# Nanobody edits against a bacterial TfoX domain protein

The target is a bacterial TfoX N-terminal domain-containing protein.

Target sequence: MSSDPGFLEYVLDQLAMGPELEHKRLFGEYGLWLDGRIVALVCDDQLLVKPTDAGRELLGGAPPEVPPYPEARGWLLVEDLDDGEALRRLLRGTAAALPVAKGRKTRR

Starting nanobody, numbered sequentially along the chain: QVQLVESGGALVQPGGSLRLSCAASGFTSSILRVRWYRQAPGKEREWVAGIQYASSYTSYEDSVKGRFTISRDDARNTVYLQMNSLKPEDTAVYYCAAKTREQLLYYNAEDYWGQGTQVTVSS

Predicted complex (target, then binder):
């Protein structure tokens, strides 16, 4: 099993979002959550952002889309990891564009 | 398509240095990253170092950190592996491999592989 904790650390350092961005290991890869919503996966030294139209616009309209697993839909490949502000805008824009998660009991 | 050709493998004494080259041709603008791997006789192929094309990220397997340096020359479409302070346990066939935008398979698959170049570290 290959290890990529150094790549995860690099991505987290570039994002510099502290505890606002949560990360958790998922079957040898990592998931990134913002406001309780999964916004990205870190797979094989690649940052893959959950597909939304807002994310596509922020990445210039037509980023490559890559399945993170066999049989998965394509996620947005982020190639430039050295612009932390652009990365933060992308993840925040993605979270804002995702449906609000609703449990069986919504209090509001 | 992308083709990769390694070169620079040789027989060297312990403590010596070598520079390996991975020359890319074909649709090289599609390359996202290049990694070096090695396989010693009777052992599984293992990752050695990696370089991203659109970021500053480089990475190394623990046993080669401080001794090996990966770099690239975009004008020549070539990735280098500078190997210093070589040890007998570095003896292996070294391969370069690339992941590209057009052949994105699984997250753990390399899209193209070179043929390999032999490095032998022996007195």
């Amino acid at each position: 099993m290959s290890s990529d904790p150094g790549f995860l650390e690099y991505v987290l350092d570039q994002l510099a979002m502290g505890p606002e961005l949560e990360h958790k290991r998922l079957f040898g890869e990592y998931g990134l959550w913002l406001d309780g919503r999964i916004v990205a996966l870190v797979c094989d030294d690649q940052l893959l952002v959950k597909p939304t139209d807002a994310g596509r616009e922020l990445l210039g309209g037509a980023p490559p889309e890559v399945p993170p697993y066999p049989e998965a839909r394509g996620w947005l490949l982020v190639e430039d990891l050295d612009d932390g502000e652009a990365l933060r805008r992308l993840l925040r824009g993605t979270a804002a564009a995702l449906p609000v998660a609703k449990g069986r009991k919504t209090r509001r | 398509q992308v083709q990769l050709v390694e070169s620079g493998g040789a027989l060297v004494q312990p403590g010596g240095s070598l520079r390996l080259s991975c020359a890319a041709s074909g649709f090289t603008s599609s390359i996202l990253r290049v990694r070096w791997y090695r396989q010693a006789p009777g052992k599984e192929r293992e990752w050695v170092a990696g370089i991203q094309y659109a970021s500053s990220y480089t990475s190394y397997e623990d046993s080669v950190k401080g001794r090996f340096t990966i770099s690239r020359d975009d004008a020549r479409n070539t990735v280098y592996l500078q190997m210093n302070s070589l040890k007998p346990e570095d003896t292996a066939v070294y391969y370069c491999a690339a992941k590209t935008r057009e052949q994105l398979l699984y997250y753990n698959a390399e899209d193209y592989w070179g043929q390999g170049t032999q490095v032998t570290v022996s007195s």

All structures and outcomes here are model predictions, and experiments might show something different.

## The binder's loops and the target's acidic residues

Trial 1 makes A54K/Y107K in the starting binder. Ala54 in CDR2 rests against target Glu79, and Tyr107 in CDR3 against target Glu29, Cys43, Asp44, Pro68 and Tyr69. The variant ranks better and becomes the current lead. Lys54 still meets Glu79, Lys107 has no steady partner, and binder Tyr106 gains target Pro68. Extra positive charge may suit this acidic surface, though neither lysine forms a salt bridge.

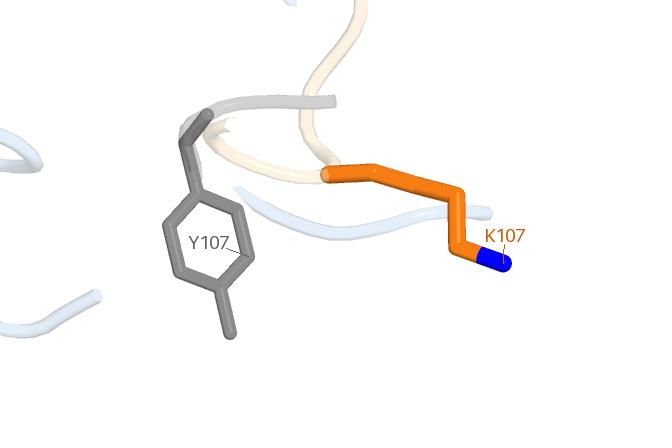
Y107K, with the old binder laid onto the new pose: old side chain gray, new one orange, and no target residue (otherwise blue) near enough to draw. Each close-up shows one of several predicted models, with close polar atoms joined by dashes; the discussion ignores those that don't recur across predictions.

Trial 2 tries Q52Y/E102V. Binder Gln52 hydrogen-bonds to the backbone of target Asp45, while binder Glu102 has no lasting contact. The pair ranks far worse, and the model cannot place the binder confidently. A bulky ring may not fit where the amide bonded.

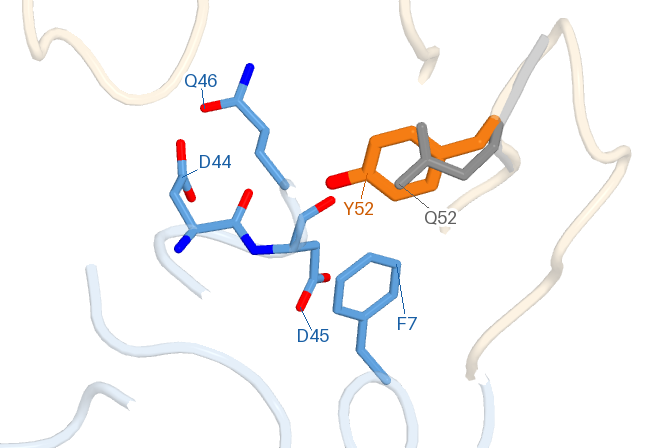
Q52Y laid onto the earlier pose, beside target Phe7, Asp44, Asp45 and Gln46.

Trial 3 is Y57A/R101D. Binder Tyr57 lies against the target helix at Gly6, Phe7 and Tyr10, hydrogen-bonding to Asp4 and the Phe7 backbone. Binder Arg101 touches target Pro64 and forms a salt bridge with Glu79. By the model, this variant is far less likely to bind. No reliable pose emerges; lost helix packing and repulsion from Glu79 are both plausible causes.

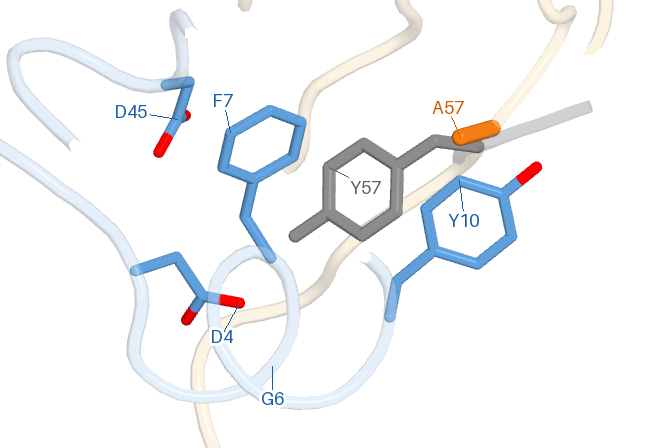
Y57A with target Asp4, Gly6, Phe7 and Tyr10.

In trial 4, L32K/K54R changes two binder residues touching target Glu79, with Leu32 in CDR1 also meeting target Leu77. It ranks far lower. Its placement is uncertain, but charge may be a poor substitute for nonpolar contact with Leu77, even beside an acid.

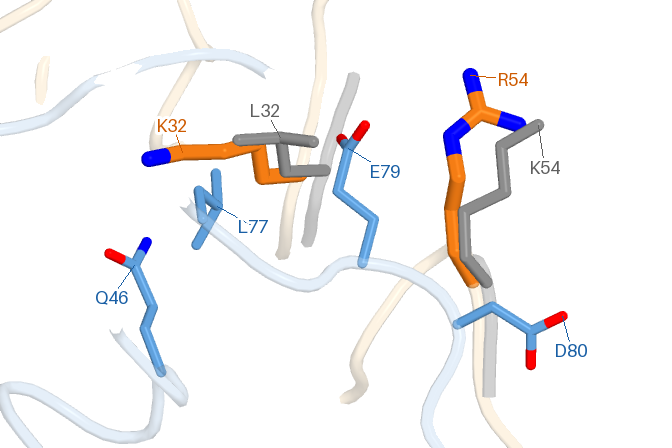
L32K/K54R near target Gln46, Leu77 and Glu79.

Trial 5 puts Y106D/N108D into CDR3. Tyr106 covers target Pro68, Tyr69 and Pro70; Asn108 touches target Asp44 and hydrogen-bonds to the Met1 backbone. The edits are predicted to be harmful. Neither aspartate holds a contact, probably because the ring is gone and Asp44 repels added negative charge.

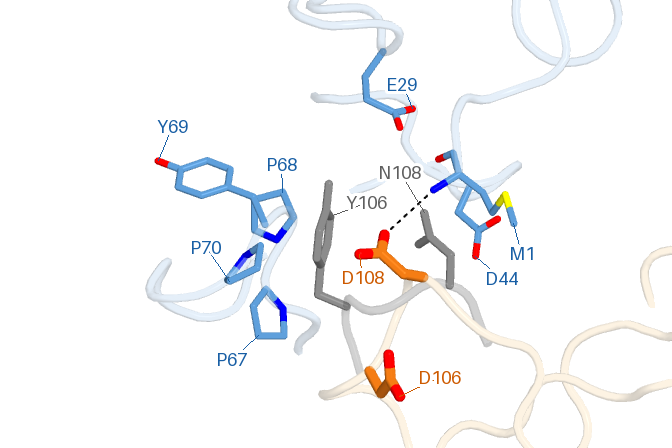
Y106D/N108D with target Met1, Asp44 and Pro68 to Pro70.

Trial 6, S59Y/N108W, replaces binder Ser59, which grazes target Asp4, and binder Asn108, beside target Met1 and Asp44. The result ranks far worse. The model finds no dependable arrangement, perhaps because the larger side chains crowd the target's N-terminus.

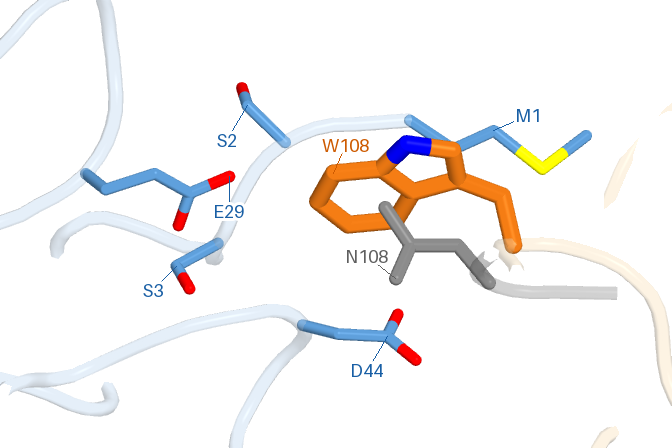
N108W beside target Met1, Ser2, Ser3 and Asp44.

## CDR2, the target helix and the proline-rich loop

Trial 7 introduces S55R/Y106T. Binder Ser55 sits against target Leu81, and binder Tyr106 against the target's Pro68 to Pro70 loop. Binding is far less likely, by the model. With no trustworthy pose, crowding by arginine and loss of the ring are only candidate explanations.

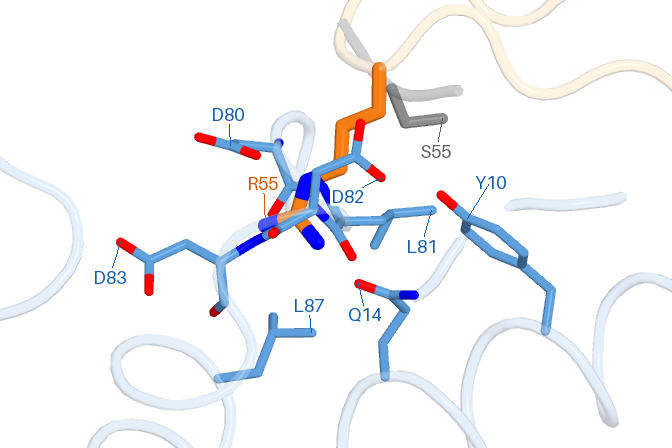
S55R laid onto the earlier pose, near target Tyr10, Leu81 and Asp82.

Trial 8 combines R33G/Y57R/R101H. Binder Arg33 holds target Asp44 by a salt bridge and a hydrogen bond to its backbone; binder Tyr57 and Arg101 engage the target's helix and Glu79, respectively. This set ranks far lower. The binder has no convincing placement, plausibly because all three loops lose an anchor together.

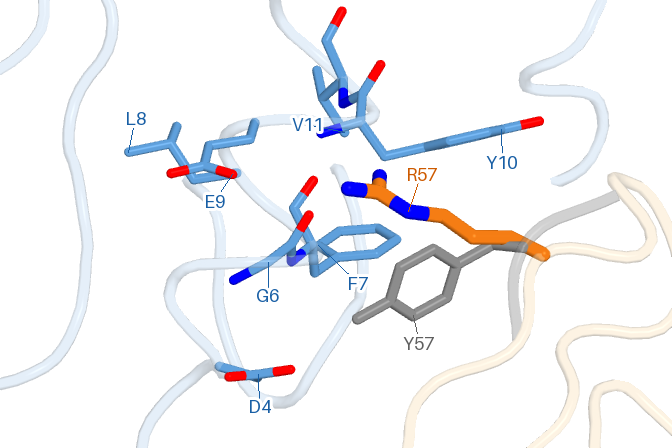
Y57R laid onto the earlier pose, with target Asp4, Phe7 and Tyr10.

Trial 9 makes R35Y/S55M/Y57W. Binder Arg35 forms salt bridges with target Asp44 and Asp45, while binder Ser55 and Tyr57 meet target Leu81 and the helix. The combination is predicted to be very harmful. Its pose is unresolved; lost charge pairing or added bulk could be responsible.

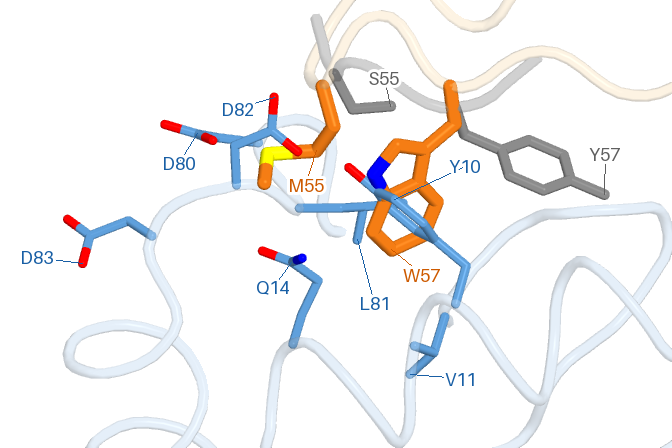
S55M/Y57W laid onto the earlier pose, near target Tyr10, Leu81 and Asp82.

Trial 10, Y57V/Y106F, swaps the binder tyrosines on the target's helix and proline-rich loop. It ranks worse. Val57 touches target Phe7 and Tyr10 without the old hydrogen bonds, and Phe106 keeps only target Pro68. Binder Trp47 and Gln52 gain target Asp4 and Phe7, respectively, apparently too little to compensate.

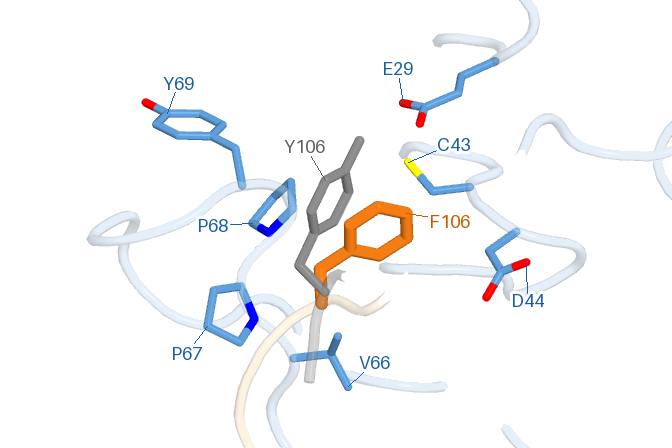
Y106F beside target Asp44, Pro67, Pro68 and Tyr69.

Trial 11 tests S56K/Y57N. Binder Ser56 hydrogen-bonds to target Tyr10 and Asp82 through its backbone, and to Asp82 through its hydroxyl; its neighbor Tyr57 lies on the helix. The variant ranks far lower and cannot be placed reliably. Lysine may not reproduce serine's short-range bond, and asparagine offers little packing surface.

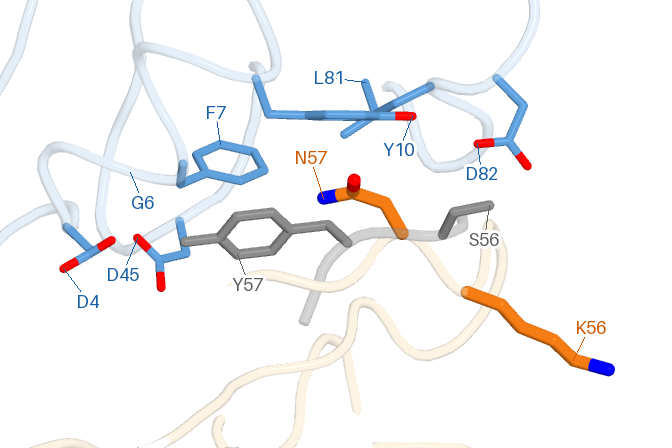
S56K/Y57N with target Phe7, Tyr10 and Asp82.

Trial 12 applies S55F/Y106F to the binder's contacts with target Leu81 and the proline-rich loop. By the model, it is far less likely to bind. No clear pose forms. Since Phe106 allows one in trial 10, suspicion falls on bulk at position 55, though that edit is not isolated.

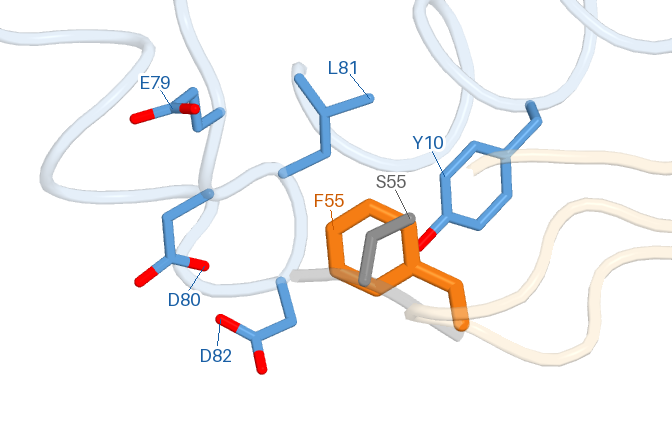
S55F near target Tyr10, Leu81 and Asp82.

Trial 13, Y57I/Y106H, again replaces the binder tyrosines facing target Phe7 and Pro68. It ranks far worse, with no settled pose. Isoleucine cannot make tyrosine's side-chain hydrogen bonds, but the contacts do not explain why this pair fares worse than Y57V/Y106F.

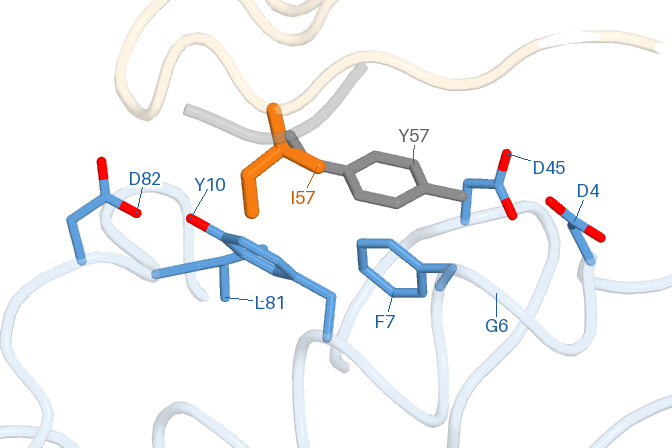
Y57I laid onto the earlier pose, beside target Asp4, Phe7 and Tyr10.

## CDR1 and CDR3 around target Asp45 and Gln46

Trial 14 is R35K/L105K. Binder Arg35 pairs with target Asp44 and Asp45, and binder Leu105 has no regular partner. The variant ranks higher and becomes the current lead. Lys35 keeps only the Asp45 salt bridge, and Lys105 brushes target Val66 and Pro67. These contacts do not explain the gain, though added positive charge might.

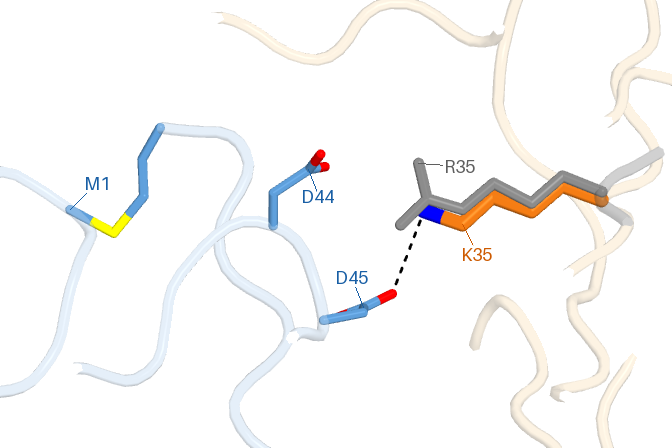
R35K with target Met1, Asp44 and Asp45.

Trial 15 brings L32I/K54T/R101P. All three old residues contact target Glu79, Arg101 by a salt bridge; Leu32 also meets target Leu77, and Arg101 target Pro64. The edits are predicted to be very harmful. Ile32 shifts to target Gln46, Thr54 hydrogen-bonds to Gln46 and the Leu81 backbone, and Pro101 touches Pro64 and Leu77. Despite new packing elsewhere, losing the salt bridge and binder Arg33's bond to the target Asp44 backbone may cost more.

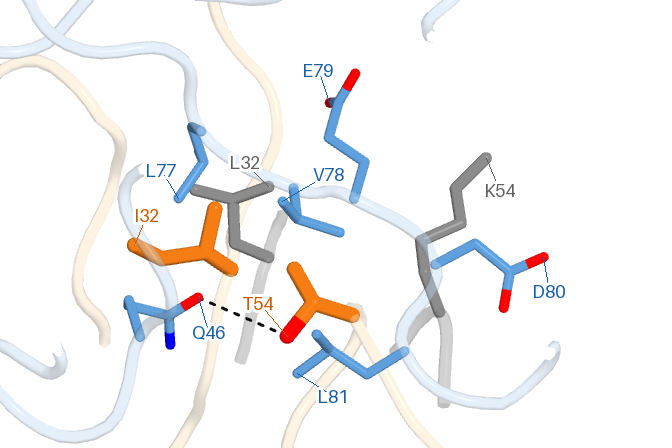
L32I/K54T near target Gln46, Leu77, Glu79 and Leu81.

Trial 16 makes L32F/K35R/K107Y. Binder Leu32 touches target Leu77 and Glu79, Lys35 pairs with target Asp45, and Lys107 lacks a stable contact. This design is more likely to bind, by the model, and becomes the current lead. Phe32 adds target Gln46, Arg35 regains target Asp44, and Tyr107 lies along target Pro67 to Pro70, while binder Tyr106 releases Pro68. Broader aromatic packing and fuller charge pairing may share the credit.

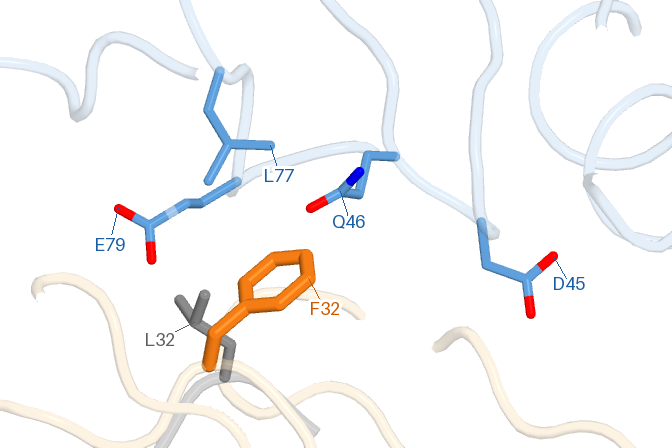
L32F among target Asp45, Gln46, Leu77 and Glu79.

Trial 17, K54A/Y107P, alters binder Lys54 on target Glu79 and binder Tyr107 on the proline-rich loop. It ranks far lower. Ala54 still touches Glu79, but binder Phe32 no longer does, and Pro107 keeps only target Pro67 and Pro70. Earlier leads manage without contacts at 107, so a constrained loop or the lost charge seems a likelier cause than the missing ring alone.

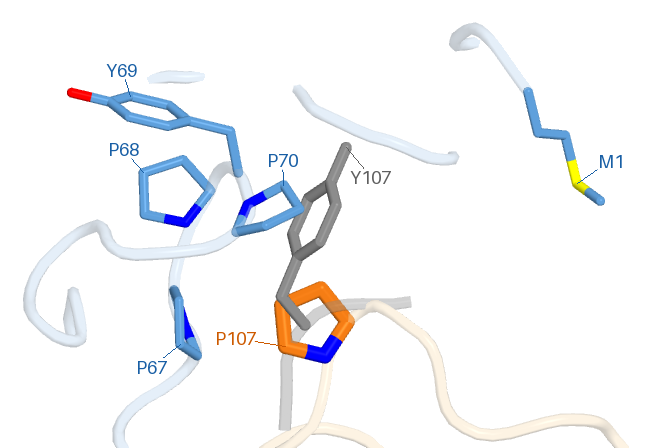
Y107P beside target Met1 and Pro67 to Pro70.

Trial 18 tries R33N/L104I. Binder Arg33 grips target Asp44, while binder Leu104 skims target Gln46, Glu65 to Pro67, and Leu77. The pair ranks far worse. Asn33 only grazes target Asp45 and Gln46, and Ile104 settles on target Val66. Losing the hold on Asp44 probably outweighs gains such as a salt bridge between binder Lys54 and target Glu79.

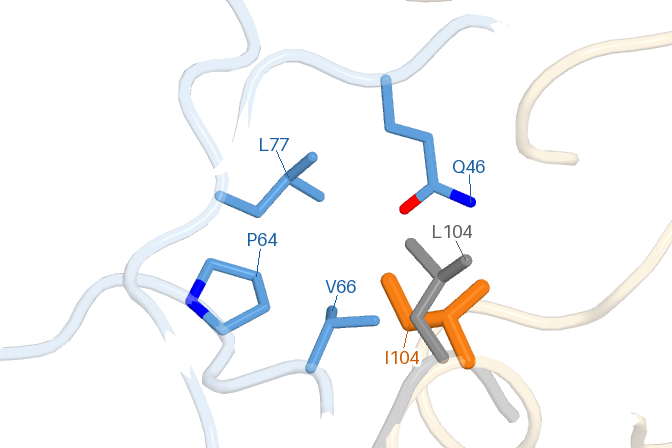
L104I with target Gln46, Pro64, Val66 and Leu77.

## The whole interface

The best design comes from trial 16. It ranks far better than the start, differs from it by L32F/A54K/L105K, and has a confidently predicted interface.

Final sequence: QVQLVESGGALVQPGGSLRLSCAASGFTSSIFRVRWYRQAPGKEREWVAGIQYKSSYTSYEDSVKGRFTISRDDARNTVYLQMNSLKPEDTAVYYCAAKTREQLKYYNAEDYWGQGTQVTVSS

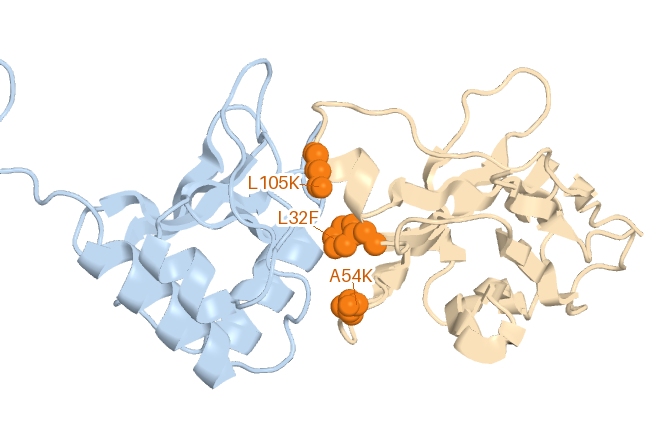
The final complex, target pale blue and binder pale orange, with side chains that differ from the start as orange spheres.

The predictions favor positive binder residues facing the target's acids: Arg33 at Asp44, arginine or lysine at 35 by Asp45, and Lys54 and Arg101 at Glu79. They also favor phenylalanine or leucine at 32 against target Leu77, and a tyrosine at 106 or 107 on the proline-rich loop. In CDR2 they favor Tyr57 for packing and hydrogen bonding at the helix, Gln52 for the target Asp45 backbone, and small serines at 55 and 56 beside target Leu81 and Asp82.

Because edits always come in groups, each preference is an inference. With that limit, the predictions favor avoiding replacements of binder Arg33, Tyr57 or Arg101, bulky residues at 52, 55, 56 or 108, and acids or prolines at CDR3's contact positions.